# Mutations in a nanobody designed against a short-chain dehydrogenase

The target is a short-chain dehydrogenase from Mesangiospermae, possibly a single domain of the protein.

Target sequence: MRGHNSMENQGKKVLLTSNGDEISINIAYHLAQRGCRLVLMGNEGQLRSAADKIKGSLSGVVSVEVVGLDMEEESEAVFDDAVEKARRVLGNLDAFVNCYSYEGELTD

Starting nanobody, numbered sequentially along the chain: EVQLVESGGGLVQAGGSLRLSCAASGSITSNSINRWYRQAPGKQRELVASIFFGNGRYYVDSVKGRFTISRDNAENTLYLQMNSLKPEDTAVYYCWDRQLVGSPDDYWGQGTQVTVSS

Predicted complex (target, then binder):
Amino acid sequence: MRGHNSMENQGKKVLLTSNGDEISINIAYHLAQRGCRLVLMGNEGQLRSAADKIKGSLSGVVSVEVVGLDMEEESEAVFDDAVEKARRVLGNLDAFVNCYSYEGELTD
Amino acid sequence: EVQLVESGGGLVQAGGSLRLSCAASGSITSNSINRWYRQAPGKQRELVASIFFGNGRYYVDSVKGRFTISRDNAENTLYLQMNSLKPEDTAVYYCWDRQLVGSPDDYWGQGTQVTVSS
Repeated sequence: MRGHNSMENQGKKVLLTSNGDEISINIAYHLAQRGCRLVLMGNEGQLRSAADKIKGSLSGVVSVEVVGLDMEEESEAVFDDAVEKARRVLGNLDAFVNCYSYEGELTD
Repeated sequence: EVQLVESGGGLVQAGGSLRLSCAASGSITSNSINRWYRQAPGKQRELVASIFFGNGRYYVDSVKGRFTISRDNAENTLYLQMNSLKPEDTAVYYCWDRQLVGSPDDYWGQGTQVTVSS
């Protein structure tokens, strides 16, 4: 099977939540490679470093932006603001990929 | 596009419990943010609880420790478990859904009455 058609994903607007783990960042890399426009949401420092590596590893124009959000956040306003920031970057979302897991929690 | 129907309200004595359910016609999976609101007579509608992606849950201070929001994505249903009910919890309770994918729209249920007698 020949599978190198990135046009099916080109321009797709994807919000991806991540705890910064290798698996979620690898998913983000492959989505970017397929031409998706990404916002990564989670720990801003970790994800900005990952976004920079993705952009540096891929030739051509890739769109990988970061919006910080503590996934243990309990403030409705902070949550709403993060979602609105992602929408200002992407517009309407084509997909939401939740790669955040409970293994990334600091409590329990 | 999404229709929400609440159930489980009713009359209960103070100290009692109720479980509210909100059945959705569309998917309320990880593509949604879900909330419960309530409106007491003569008051503005207030946010009671939210469930976010990840582990994030919000509760208004007056219900913390007594109410639990949860979601069953396989059954397409949002829940509010209400324990240690007080007369001050008397209100019409509304479920709410915001779709994250596609055009952003908010959807409201028609509400279910909760009455807590002393």

All structures are computed, and the effect of each mutation is inferred from how the predicted interface scores, with nothing measured experimentally.

## Trial 1: G102->L

The CDR3 mutation G102->L causes a large predicted loss relative to the starting design. Binder G102 forms a backbone-to-backbone hydrogen bond with target L93, whereas the leucine variant cannot be placed reliably on the target. A bulky nonpolar side chain may disturb this stretch of the loop, but no new contacts are available to show how. The mutation is dropped.

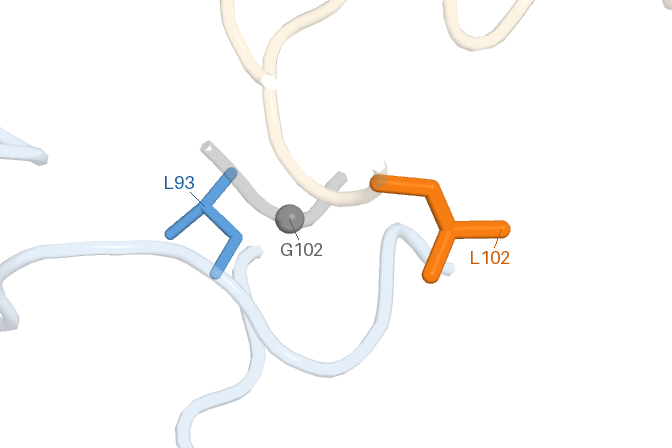
G102->L near target L93, with the variant laid onto the earlier pose, the old side chain in gray, the new one in orange and target residues in blue. These views use one predicted model apiece and draw its polar contacts as dashes; a bond that most other predictions lack is treated as absent in the text.

## Trial 2: L100->F and S103->N

With L100->F and S103->N together in CDR3, predicted binding is sharply reduced. Binder L100 lies against target F96 and hydrogen-bonds through its backbone to target R87, while binder S103 only grazes target N92. The double mutant has no dependable pose, and the two effects cannot be separated. The starting design is kept.

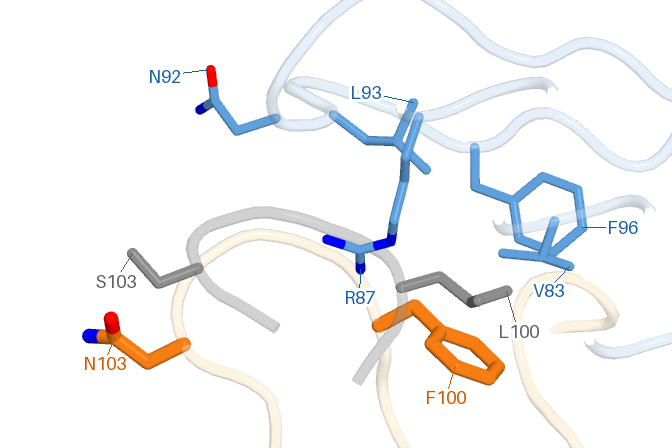
L100->F and S103->N with target V83, R87, N92, L93 and F96.

## Trial 3: F52->R

F52->R in CDR2 improves predicted binding. The phenylalanine rests against target E76 and F79. Arginine keeps the F79 contact, forms a salt bridge with E76 and donates a hydrogen bond to the backbone of target E73. Its long stem and charged tip appear well suited to a site where an aromatic ring borders an acidic patch.

The gain comes despite the loss of two contacts, between binder F53 and target L69 and between the backbones of binder G56 and target M71. This variant becomes the best design so far.

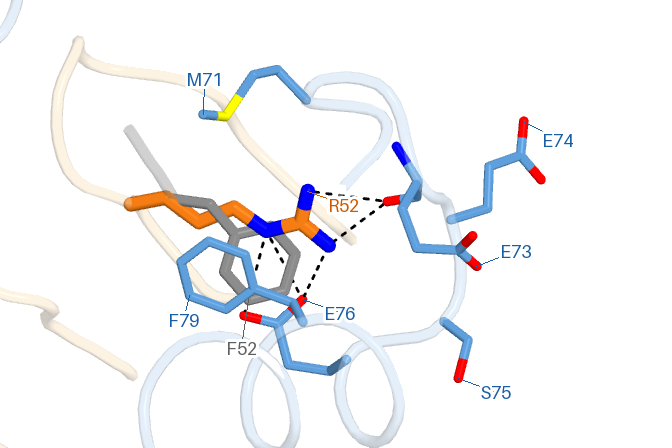
F52->R with target M71, E73, E74, S75, E76 and F79.

## Trial 4: R35->Q and R52->I

Combining R35->Q in CDR1 with R52->I in CDR2 ranks far lower than the best design so far. Binder R35 forms salt bridges with target E76 and D80, and binder R52 also pairs with E76. Neither replacement is charged, and the prediction no longer settles on a pose. Removing both positive charges from the acidic patch is a likely cause, although the share of each is unknown. Both arginines are retained.

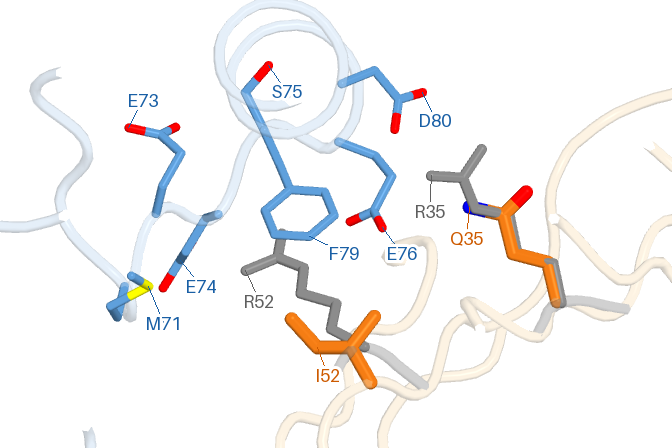
R35->Q and R52->I near target E73, E76, F79 and D80, with the variant laid onto the earlier pose.

## Trial 5: P104->R

Predicted binding is essentially unchanged by P104->R in CDR3. Arginine lies against target R87, as proline does, and gains no further partner. A salt bridge appears elsewhere, between binder R57 and target D108, without any net benefit. The mutation is not carried forward.

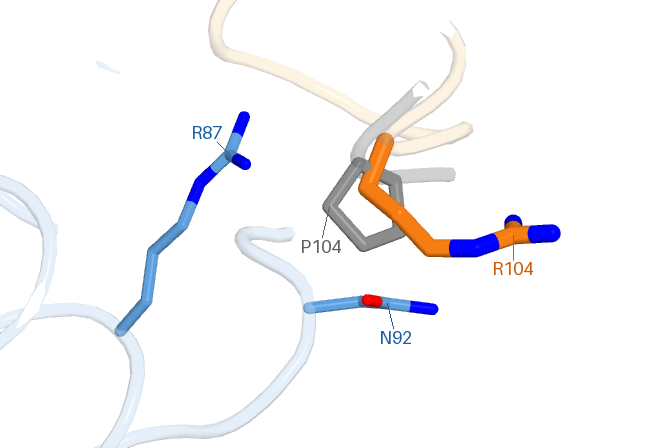
P104->R with target R87 and N92.

## Trial 6: G102->N

G102->N ranks about level with the best design so far. Asparagine preserves the main-chain hydrogen bond to target L93. Binder R52 gains a hydrogen bond to the backbone of target M71, while binder L100 and V101 lose contact with target F96. Position 102 can therefore carry a side chain, which suggests that the loss with leucine reflects its particular shape or nonpolar character. Glycine stays.

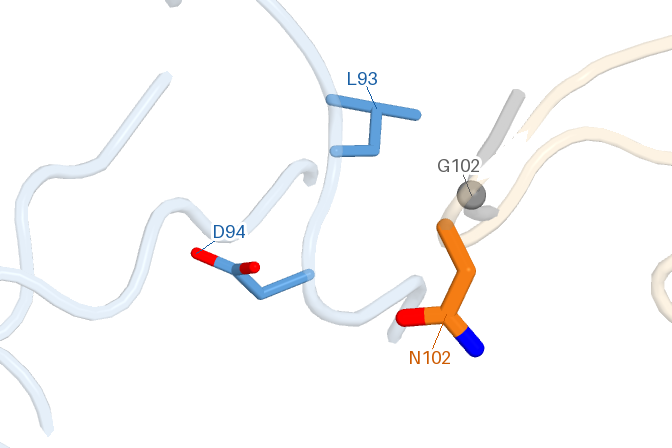
G102->N with target L93 and D94.

## Trial 7: F53->Y

The predicted effect of F53->Y in CDR2 is negative. Binder F53 sits among target T17, M41, M71, F79 and F96, and tyrosine keeps all of these contacts except M41. The pocket is largely nonpolar, so the added hydroxyl probably pays a cost for leaving water without finding a hydrogen-bonding partner. Phenylalanine is kept.

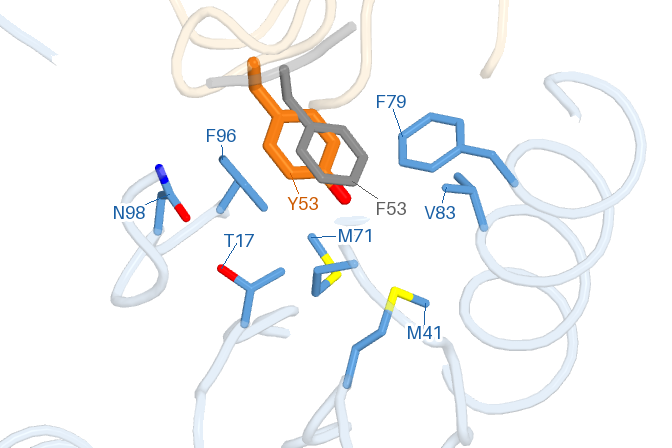
F53->Y with target T17, M41, M71, F79, V83 and F96.

## Trial 8: P104->W

P104->W gives a predicted gain. Where proline touches only target R87, tryptophan reaches V83, A86, R87 and L93 and forms a hydrogen bond to the backbone of target G91. The indole ring seems to suit this site between helix and loop because it offers both a broad nonpolar face and an NH donor. Binder V101 loses its contact with target D94, but the variant is now the best design so far, carrying R52 and W104.

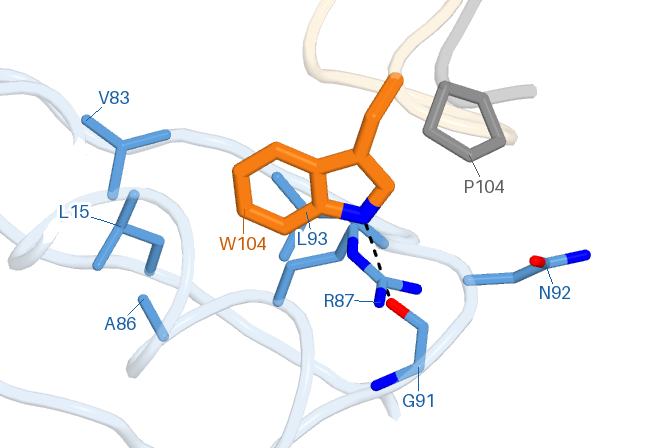
P104->W with target L15, V83, A86, R87, G91, N92 and L93.

## Trial 9: W104->D

The W104->D variant is inferior by the score. Aspartate forms a salt bridge with target R87 but gives up tryptophan's contacts with V83, A86, L93 and G91. Elsewhere, binder R98 pairs with target E84 while coming close to the like charge of R87. Binder V101 regains target D94, and binder F53 loses target M41 and V83. The new charge pairs apparently do not make up for the lost nonpolar burial, and W104 is retained.

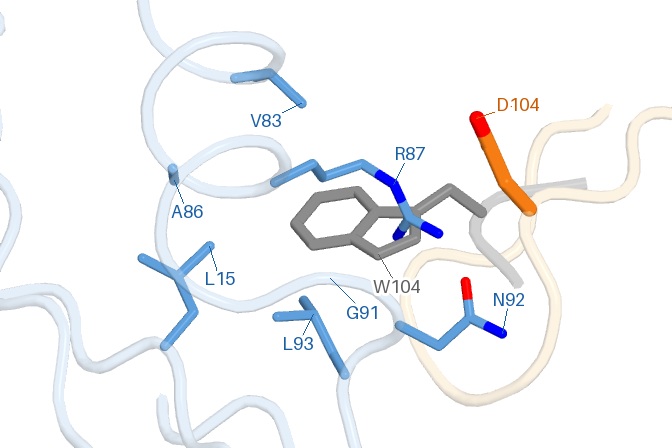
W104->D with target L15, V83, A86, R87, G91, N92 and L93.

## Trial 10: R52->S

R52->S reduces predicted binding by a large margin. Serine still touches target F79, but the salt bridge to E76 and the hydrogen bond to the E73 backbone are gone. Since phenylalanine, arginine and serine all contact F79, the advantage of arginine most likely lies in its reach and positive charge. The mutation is discarded.

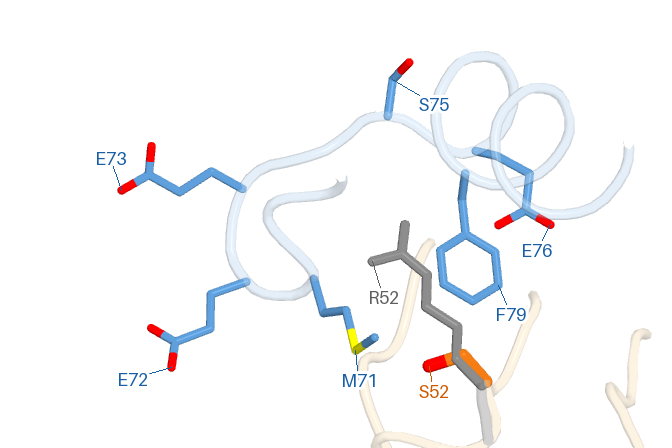
R52->S with target M71, E72, E73, S75, E76 and F79.

## Trial 11: S103->E

The predicted effect of S103->E in CDR3 is neutral. Serine and glutamate both make only marginal contact with target N92, consistent with a peripheral position that can accommodate a charge. The best design so far keeps its serine.

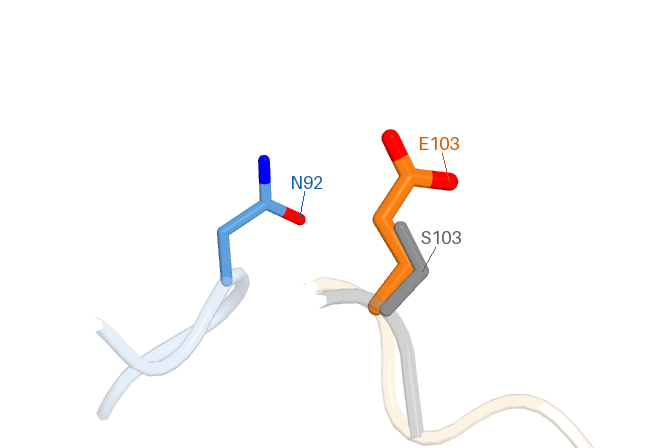
S103->E with target N92.

## Trial 12: N31->L

N31->L in CDR1 produces a predicted loss. Both side chains lie against target F96, so the contacts do not explain the difference. Although leucine might seem the more natural neighbor for an aromatic ring, asparagine ranks higher and is kept.

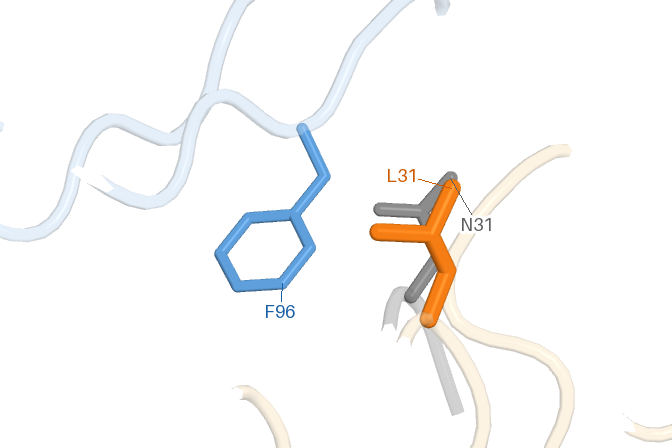
N31->L with target F96.

## Trial 13: G56->F and Y58->I

The CDR2 pair G56->F and Y58->I is superior by the score. Binder G56 only brushes target Y102, whereas the new phenylalanine packs against target E72. At binder position 58, tyrosine contacts target E74 and E76, and isoleucine keeps only E74. Binder F53 also loses contact with target M41 and V83.

The new ring may add useful surface against the acidic loop, and the smaller isoleucine may ease crowding near E76, but neither mutation is tested alone. Both join R52 and W104 in the best design so far.

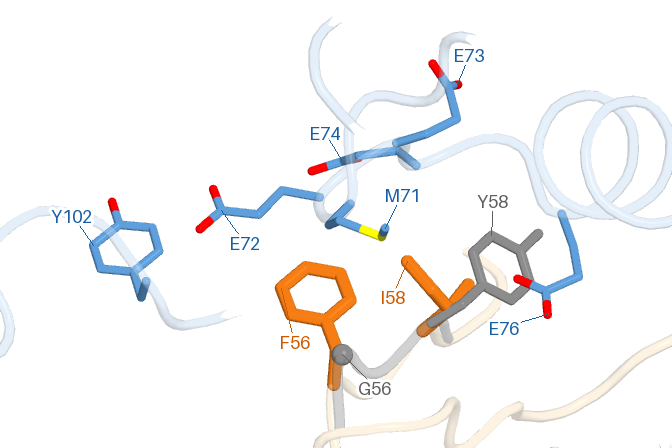
G56->F and Y58->I with target M71, E72, E73, E74, E76 and Y102.

## Trial 14: R52->D and W104->I

R52->D together with W104->I leads to a large predicted loss. The nanobody moves to a different pose, in which binder D52 hydrogen-bonds to target Y29 and Q33 and binder I104 scarcely reaches target K53. Arginine's bonds to target M71, E73 and E76 disappear, as does tryptophan's packing against L15, V83, A86, R87 and L93. In the original pose, aspartate would probably be repelled by E76 and isoleucine would fill less of the tryptophan site, so either could contribute. Neither is adopted.

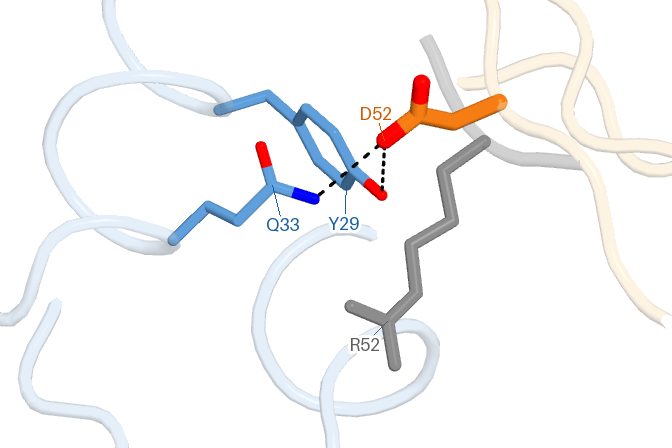
R52->D with target Y29 and Q33, with the old binder laid onto the new pose.

## Trial 15: F53->L

F53->L ranks lower than the best design so far. Phenylalanine contacts target T17, M71, F79 and F96, of which leucine reaches only F96, and binder L100 loses its own contact with F96. Taken with the tyrosine result, this suggests that the pocket favors a side chain that is both large and fully nonpolar. F53 stays.

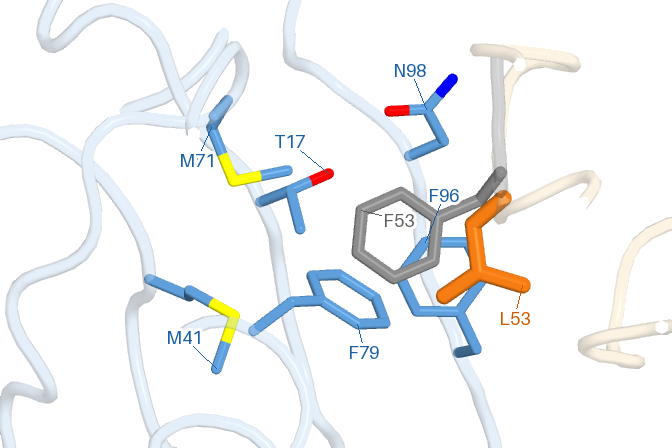
F53->L with target T17, M41, M71, F79, F96 and N98.

## Trial 16: N31->I and W104->R

Predicted binding is reduced when N31->I is combined with W104->R. Unlike asparagine, which touches target F96, binder I31 makes no consistent contact. Binder R104 forms a salt bridge with target E84 but sits close to the positive charge of R87, and it lacks tryptophan's nonpolar contacts and its bond to target G91. Binder R98 gains a salt bridge with target D80. Earlier trials favor asparagine over leucine at 31 and, indirectly, tryptophan over arginine at 104, so both mutations may contribute. Both are dropped.

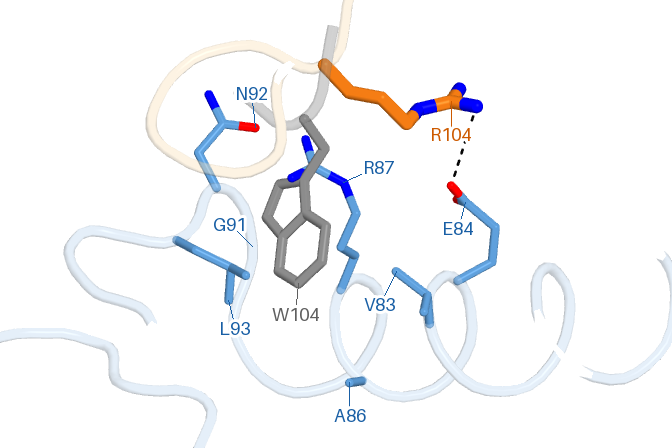
W104->R with target V83, E84, A86, R87, G91, N92 and L93.

## Final design and what the predictions favor

The best design overall comes from trial 13 and carries F52->R, G56->F, Y58->I and P104->W. It ranks far higher than the starting design, and its interface is predicted with confidence.

Final sequence: EVQLVESGGGLVQAGGSLRLSCAASGSITSNSINRWYRQAPGKQRELVASIRFGNFRIYVDSVKGRFTISRDNAENTLYLQMNSLKPEDTAVYYCWDRQLVGSWDDYWGQGTQVTVSS

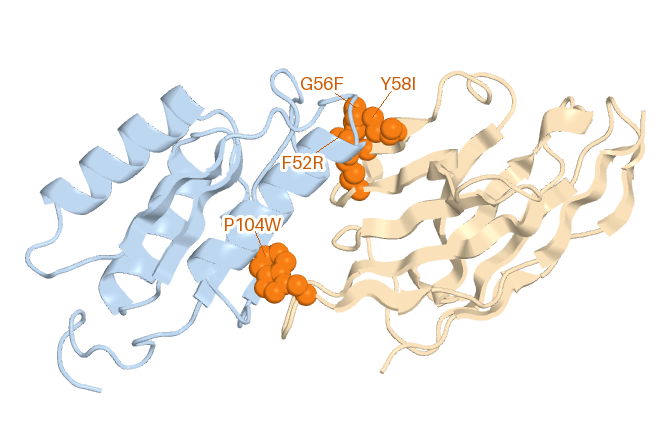
The whole final complex, with the target in pale blue, the binder in pale orange and the side chains that differ from the start as orange spheres.

The predictions favor long, positively charged side chains facing the target's acidic patch. Binder R35 pairs with target E76 and D80, and binder R52 bridges to E76 while bonding to the backbone of M71 and E73. Binder L47 and S50 also contact E76. Binder F56 and I58, supported only as a pair, rest against target E72 and E74.

The nonpolar sites favor large aromatic residues: phenylalanine at binder position 53 for target T17, M71, F79 and F96, and tryptophan at 104 for target L15, V83, A86, R87 and L93, with a hydrogen bond to G91. Binder N31 and L100 flank target F96, and binder I33 and V101 contact target F79 and A95, respectively. Glycine or asparagine at binder position 102 maintains the backbone bond to target L93, while 103 accepts serine or glutamate.

The predictions argue against removing the positive charge at binder position 52, shrinking F53 or adding a hydroxyl to it, placing leucine at 31 or 102, and trading the packing of W104 for a salt bridge.